An arginine on one helix of the target, a DNA-binding MarR family transcriptional regulator from the Terrabacteria group, meets the starting minibinder through salt bridges, side-chain packing and a backbone hydrogen bond. All structures and outcomes here are computed predictions, untested by experiment.

Target sequence: MSPTSTASTSAPAPLLDEQICFALYSASRALTARYRDLLAPLGLTYPQYLVMLVLWEQGPTGVSGLGERLSLDSGTLSPLLRRLEALGVVTRERVAGDERSVLVSATPAGEALRADAARIPASICEATGLGLADIAALTEAVGGLADTVRRAS

Starting binder: MRRLSARERRRVRRAYSRSFLEYDDAEEEYREKKARGEPNEEEEERADRIFDVIFFLFFLLVFFP

The two are predicted to dock like this:
Amino acid sequence: MSPTSTASTSAPAPLLDEQICFALYSASRALTARYRDLLAPLGLTYPQYLVMLVLWEQGPTGVSGLGERLSLDSGTLSPLLRRLEALGVVTRERVAGDERSVLVSATPAGEALRADAARIPASICEATGLGLADIAALTEAVGGLADTVRRAS
Amino acid sequence: MRRLSARERRRVRRAYSRSFLEYDDAEEEYREKKARGEPNEEEEERADRIFDVIFFLFFLLVFFP
Repeated sequence: MSPTSTASTSAPAPLLDEQICFALYSASRALTARYRDLLAPLGLTYPQYLVMLVLWEQGPTGVSGLGERLSLDSGTLSPLLRRLEALGVVTRERVAGDERSVLVSATPAGEALRADAARIPASICEATGLGLADIAALTEAVGGLADTVRRAS
Repeated sequence: MRRLSARERRRVRRAYSRSFLEYDDAEEEYREKKARGEPNEEEEERADRIFDVIFFLFFLLVFFP
């Protein structure tokens, strides 16, 4: 328990509390539980919410673009989008002049959910004890970490 | 710790994507039971277990490319 010993010829043994990946896992798990409760009144799951966030942010979006933003392949997106269509919050339409492209858009009902979702950032701030600027900085730092690790490989 | 081969990486990415869909299934079941006022602890636990799989697969893709 005491850190009083002199430095050895080998690196110190790793400690659980020093493991950044475990810390990210623990935080993700806790936030997921909170989102579950916050999203229930909107009738959305977290995966469905992520799709809606992209559409609210950038408007109509092709399936390949959604896949890039969400790191999902088309085999996953097609059933997920079908579920969102069944909920009445998105539509899928072929792009005129391009039979292979499918454009995904929020419906008026899906756009109306954006207003209902506006409380979620504030609720996350309350749950974490962080302000919106702190949340944004943390999000940027974590995203930057992921990018750095991928480039080093 | 060794890197994933190209074949292993493709398998992990596919499993990651499929797990997201399974996660959505579990969350839908939880939401439906909660809306009906029915016991939903089993559905919540299932969703949590699938999330654990998603996180592990994401970890492999990010940290062992």

Swaps are made in the 65-residue binder, and its partners are marked as target residues. Each variant is compared with the parent sequence, the best design so far, which changes only where stated.

## Variant 1

Phenylalanine in place of Leu21, which touches target Pro79 and Arg83, accompanies glutamate in place of Asp24, which bonds to target Thr45, Gln48 and Arg83. The calculation disfavors the pair and finds no reliable pose. The longer acid may overshoot a closely spaced polar network.

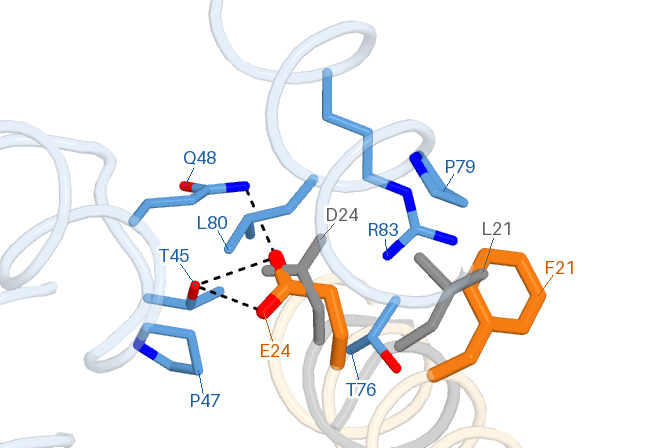
Glutamate in place of Asp24 and phenylalanine in place of Leu21 near target Thr45, Gln48 and Arg83, with old side chains gray, new ones orange and target residues blue. These views use one predicted model apiece and draw its polar contacts as dashes; the description keeps to bonds found in a majority of the models.

## Variant 2

This variant has asparagine in place of Tyr16, valine in place of Asp25 and leucine in place of Phe55. The originals contact target Ser71, Arg83 and the Leu24–Tyr25 pair, respectively. The prediction is essentially unchanged. Asn16 disengages and Val25 only grazes target Arg83, while Leu55 meets target Tyr25 and Ser28, perhaps preserving enough hydrophobic cover.

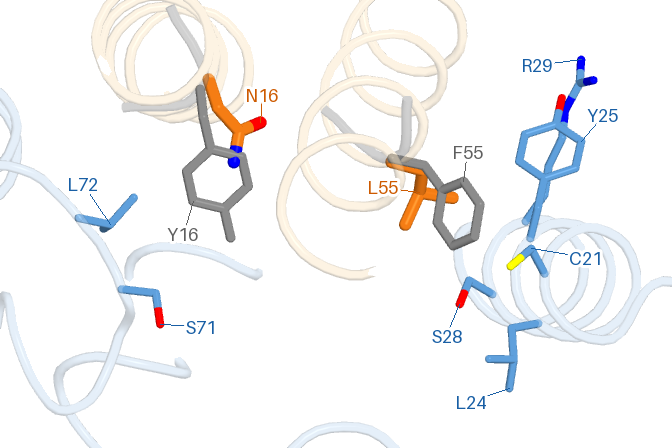
Leucine in place of Phe55 and asparagine in place of Tyr16, with target Tyr25 and Ser71.

## Variant 3

Methionine in place of Leu21, beside target Pro79 and Arg83, joins isoleucine in place of Phe55, which covers target Leu24 and Tyr25. A predicted loss follows, with no dependable placement. Either methionine's flexibility or isoleucine's branching could disturb the fit.

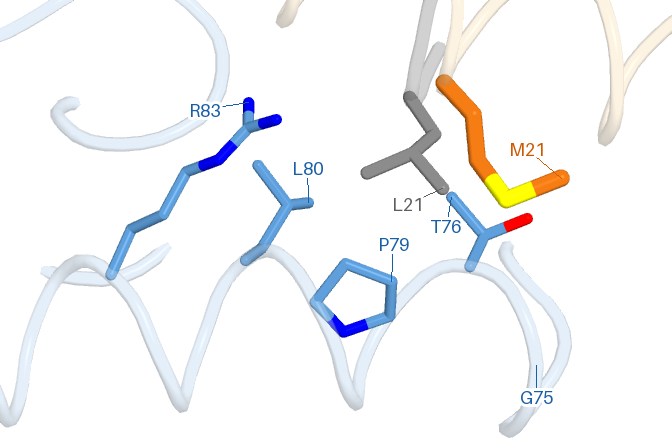
Methionine in place of Leu21, near target Pro79 and Arg83.

## Variant 4

Phenylalanine in place of Leu21 returns, now with phenylalanine in place of Tyr30, which rests against target Arg36. The outcome is neutral. Both rings keep the old packing partners, suggesting that Glu24 was the main liability in variant 1.

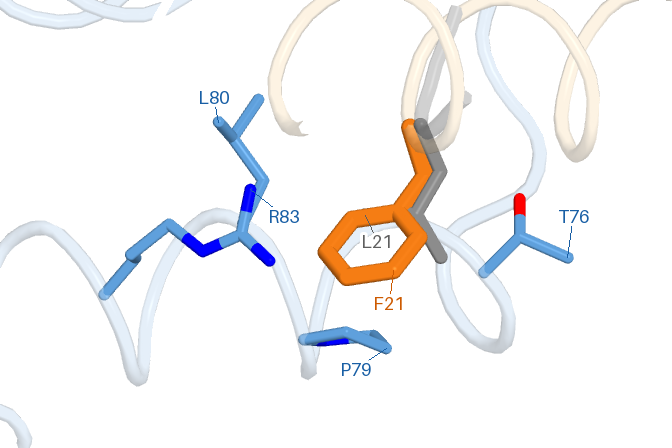
Phenylalanine in place of Leu21, near target Pro79 and Arg83.

## Variant 5

Arginine in place of Tyr23, which lies on target Pro47, comes with phenylalanine in place of Tyr30, beside target Arg36. The variant is disfavored and cannot be placed confidently. Since Phe30 was tolerated before, the likelier cause is Arg23, which brings positive charge to a nonpolar contact.

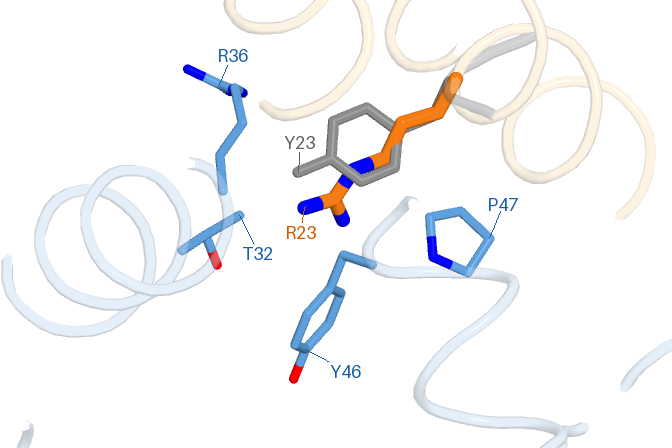
Arginine in place of Tyr23, near target Arg36 and Pro47.

## Variant 6

Glutamate in place of Leu21 and leucine in place of Phe59 alter contacts with target Pro79 and Cys21, respectively. The result is a predicted loss, without a reliable pose. Burying a carboxylate against proline may be costly, although neither swap is isolated.

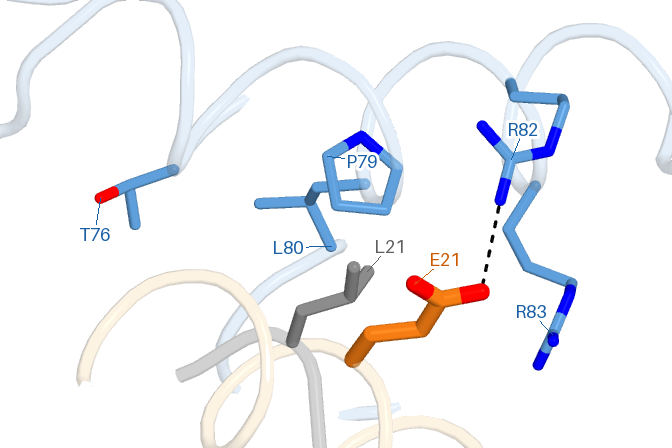
Glutamate in place of Leu21, near target Pro79 and Leu80.

## Variant 7

Tyrosine in place of Asp25, a salt-bridge partner of target Arg83, accompanies glutamine in place of Phe59, which touches target Cys21. The calculation shows no clear preference. Gln59 barely reaches its partner, while Tyr25 leans on the arginine, possibly offsetting the lost charge pair.

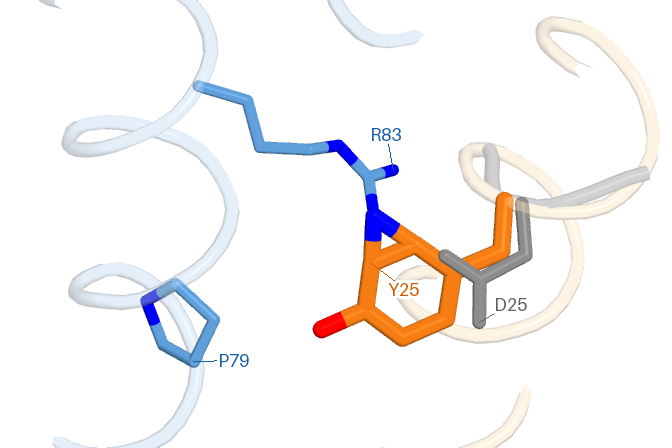
Tyrosine in place of Asp25, near target Pro79 and Arg83.

## Variant 8

Glutamate in place of Asp25, again at target Arg83, joins leucine in place of Ile50, which has no stable target contact. This is a predicted gain, and both swaps enter the parent sequence. Glu25 keeps the salt bridge and adds packing, plausibly through its extra methylene, while binder Arg13 gains bonds to target Leu72 and Asp73. Leu50 remains unengaged but could contribute indirectly.

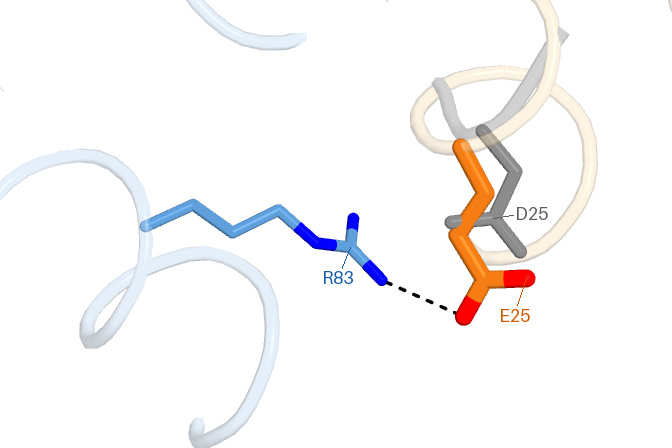
Glutamate in place of Asp25, beside target Arg83.

## Variant 9

The swaps are leucine in place of Ser17, arginine in place of Lys34 and tyrosine in place of Phe59. On the target, the serine hydrogen-bonds to the Asp73 backbone, the lysine grazes Asp37 and the phenylalanine touches Cys21. The prediction hardly moves. Leu17 meets target Leu72 and Thr76, Arg34 pairs with target Asp37, and Tyr59 keeps its partner. Bonds lost by binder Arg13 may cancel these additions.

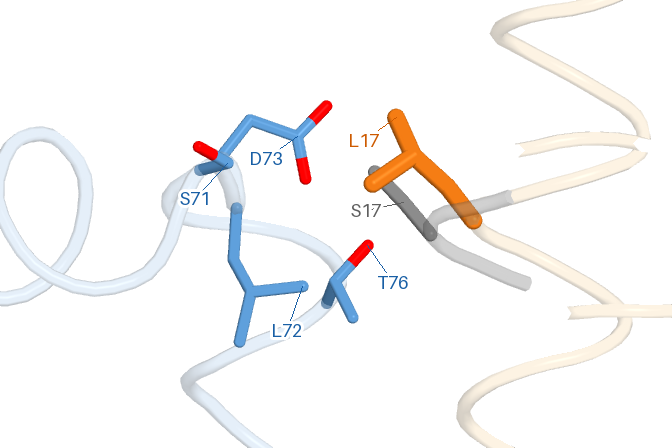
Leucine in place of Ser17, near target Leu72 and Thr76.

## Variant 10

Valine in place of Ser17, bonded to target Asp73, accompanies leucine in place of Phe63, which covers target Leu145 and Ala146. The calculation disfavors this combination. Leu63 shifts to target Val149, and Val17 only skims the target loop, perhaps surrendering the hydrogen bond without leucine's compensating reach.

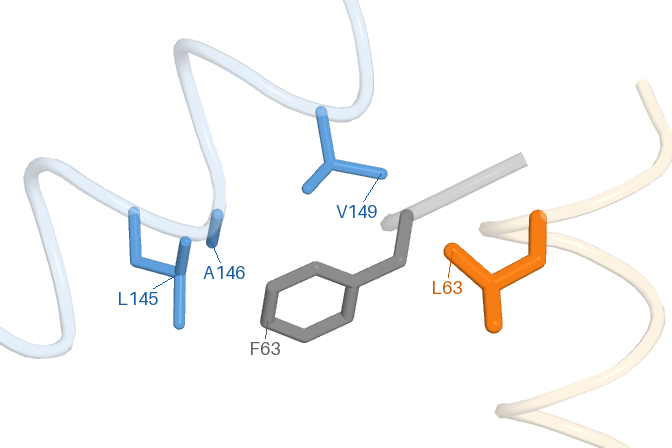
Leucine in place of Phe63, near target Leu145, Ala146 and Val149.

## Variant 11

Aspartate in place of Glu25, which lies against target Arg83, joins alanine in place of Val62, which brushes target Ala146. A predicted loss results. The Ala62 backbone bonds to target Arg150, while Asp25 retains the salt bridge but loses the packing. With variant 8, this suggests that the longer acid fits better.

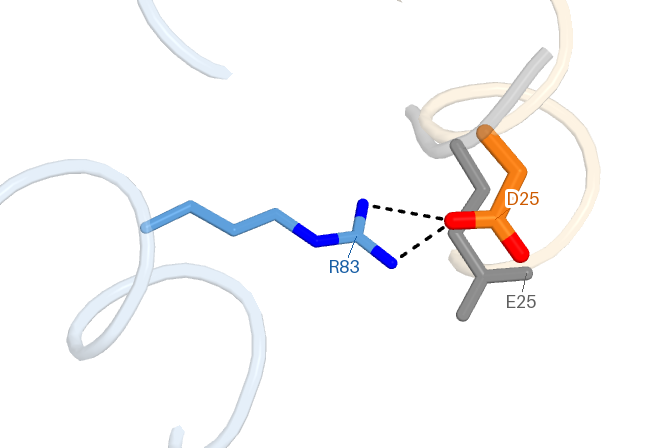
Aspartate in place of Glu25, beside target Arg83.

## Variant 12

Leucine in place of Asp52, which bonds to target Tyr25 and Arg29, comes with glutamine in place of Phe59, at target Cys21. The predicted loss is large, and no credible pose emerges. Gln59 was tolerated in variant 7, pointing to Leu52, whose side chain can supply neither hydrogen bond nor salt bridge.

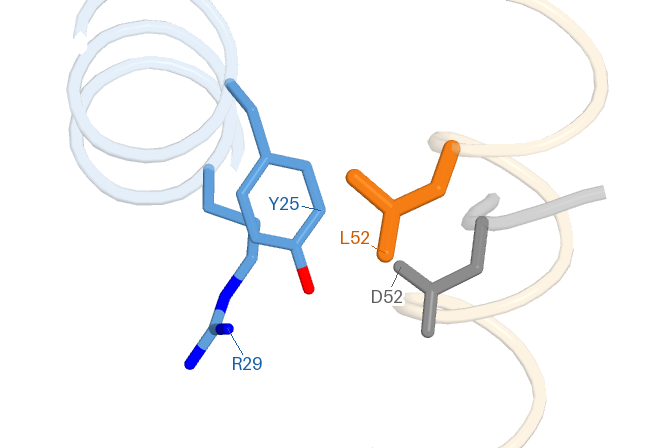
Leucine in place of Asp52, near target Tyr25 and Arg29.

## Variant 13

Histidine in place of Arg31, which touches target Gly43, accompanies leucine in place of Ala47, barely within reach of target Arg36. The variant is favored and becomes the parent sequence. Both new side chains press against target Arg36, and His31 also meets target Ala40. Binder Glu27 and Glu44 lose their salt bridges to that arginine, so enclosing it may matter more than pairing its charge.

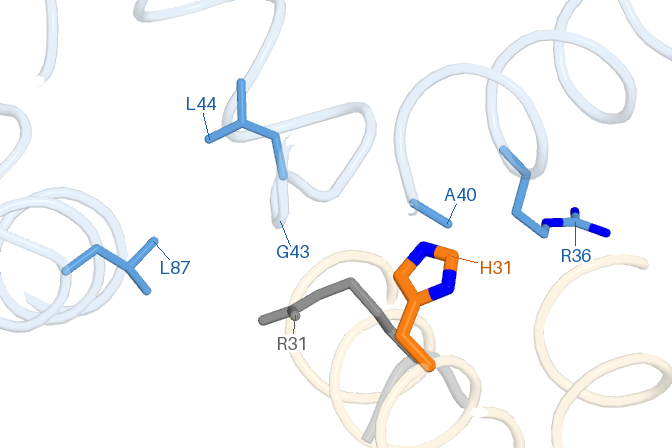
Histidine in place of Arg31, near target Arg36 and Ala40.

## Variant 14

This variant carries tryptophan in place of Tyr23, methionine in place of Glu28 and glycine in place of Pro65. On the target, the tyrosine contacts Arg36 and Pro47, the glutamate Thr45 and Gln48, and the proline Arg150. The calculation favors the set, which is carried forward. Trp23 spans target Thr32, Tyr46 and Pro47, Met28 reaches target Arg83, and Gly65 disengages. Broader nonpolar contact is a plausible explanation.

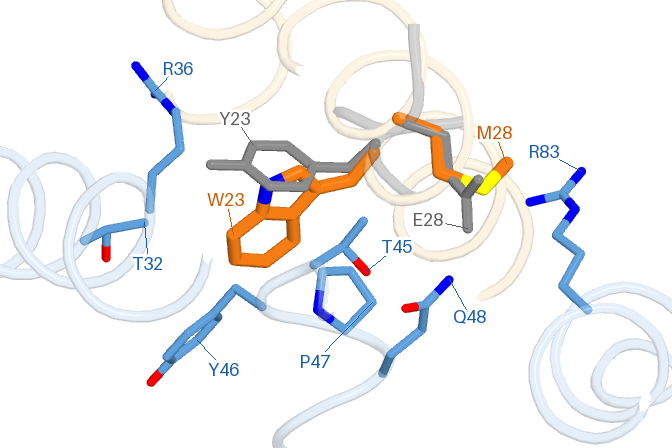
Tryptophan in place of Tyr23 and methionine in place of Glu28, near target Tyr46, Pro47 and Arg83.

## Variant 15

Alanine in place of Glu42 and proline in place of Val53 change second-helix positions without stable target contacts. The outcome is a predicted gain, and the parent sequence takes both. Neither engages the target, although binder Phe64 now touches target Val149. The contacts do not explain this result, and proline usually destabilizes helices.

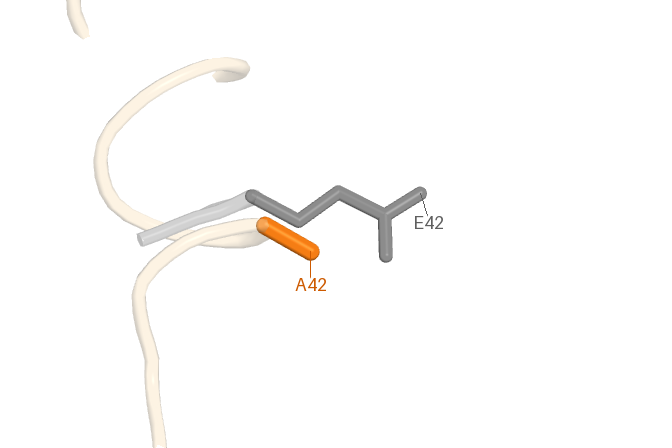
Alanine in place of Glu42, with no target residue nearby.

## Variant 16

Isoleucine in place of Arg3, methionine in place of Arg13 and phenylalanine in place of Leu47 come together. The respective target partners are Arg150 and Ser153, Leu72 and Asp73, and Arg36. The combination is disfavored by the calculation. Met13 keeps its neighbors, but Ile3 loses target Arg150 and Phe47 scarcely reaches target Arg36. Either lapse could be responsible.

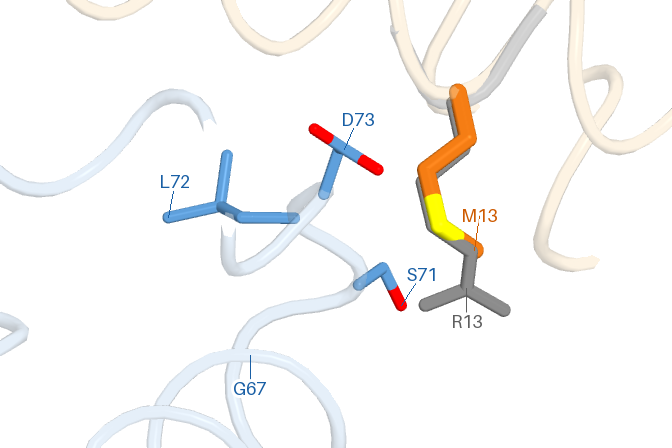
Methionine in place of Arg13, near target Leu72 and Asp73.

## Variant 17

Alanine in place of Glu29 and glutamate in place of Arg46 affect residues lacking steady target partners. Neither gain nor loss is evident. Both positions stay off the interface, which probably explains their tolerance.

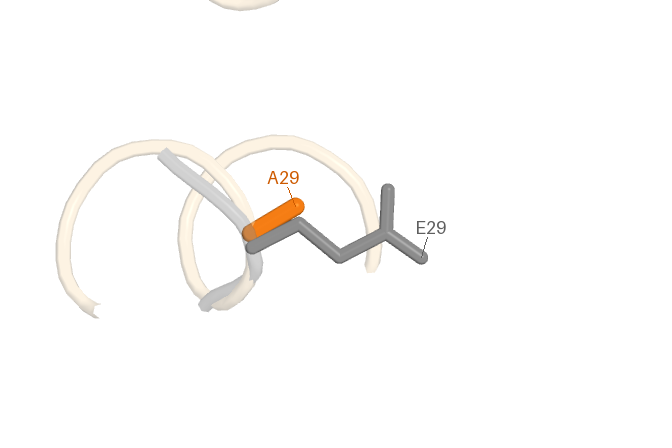
Alanine in place of Glu29, with no target residue nearby.

## Variant 18

Tyrosine in place of Trp23, which spans target Thr32, Tyr46 and Pro47, joins leucine in place of Phe58, against target Ser71. The prediction stays level. Tyr23 retains only the proline contact and Leu58 grazes the serine, suggesting that tryptophan alone does not account for variant 14.

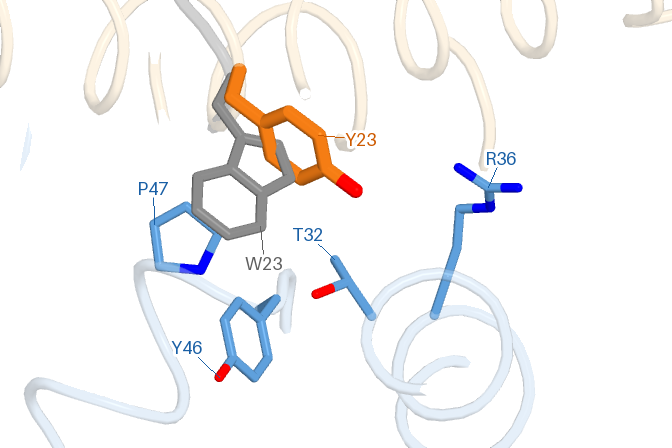
Tyrosine in place of Trp23, near target Thr32, Tyr46 and Pro47.

## Variant 19

Methionine in place of Arg3, bonded to the target Arg150 backbone, accompanies leucine in place of Lys34, paired with target Asp37. The calculation registers little difference. Met3 touches target Ser153 and Leu34 brushes target Ala40, so both lost polar links appear dispensable.

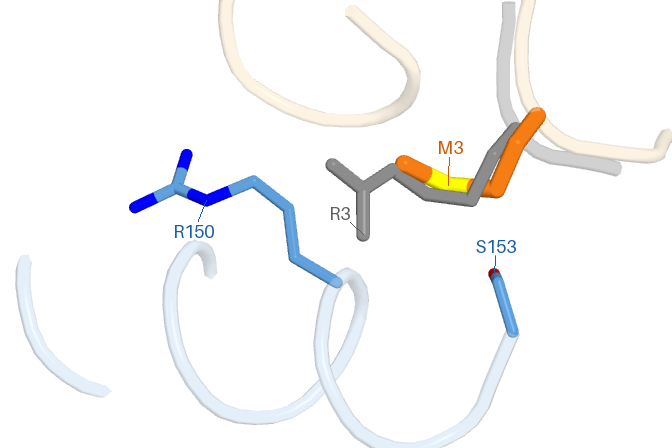
Methionine in place of Arg3, near target Arg150 and Ser153.

## Overall design and target preferences

Variant 15 is the best design, with a confidently modelled interface and a large predicted gain over the start.

Final sequence: MRRLSARERRRVRRAYSRSFLEWDEAEMEYHEKKARGEPNEAEEERLDRLFDPIFFLFFLLVFFG

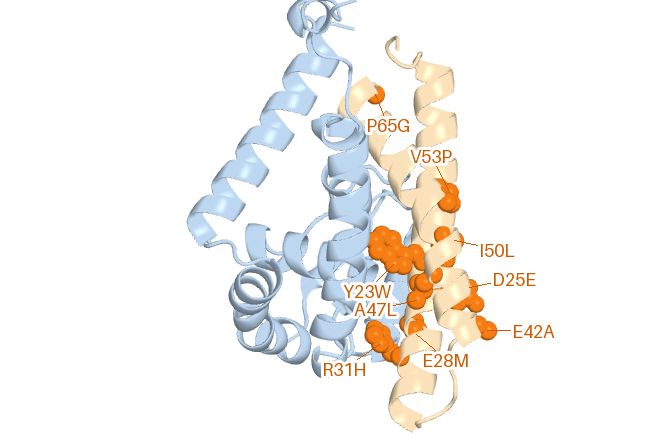
The final complex, with the target pale blue, the binder pale orange and side chains differing from the start as orange spheres.

The predictions favor short acids at binder positions 24 and 52, the first bonding to target Thr45, Gln48 and Arg83, the second to target Tyr25 and Arg29. They also favor packing around target arginines, with His31 and Leu47 at target Arg36 and Met28 at target Arg83. Glu25 appears preferable to aspartate, although it has no steady contact in the final model. All these assignments are inferred from combined swaps.

Binder Phe20, Leu21 and an aromatic residue at 23 cover the target surface around Pro47 and Leu80, while binder Phe51, Phe55 and Phe63 cover patches around target Tyr25 and Val149. The predictions argue against lengthening binder Asp24, placing glutamate at 21 or arginine at 23, and especially putting leucine in place of Asp52.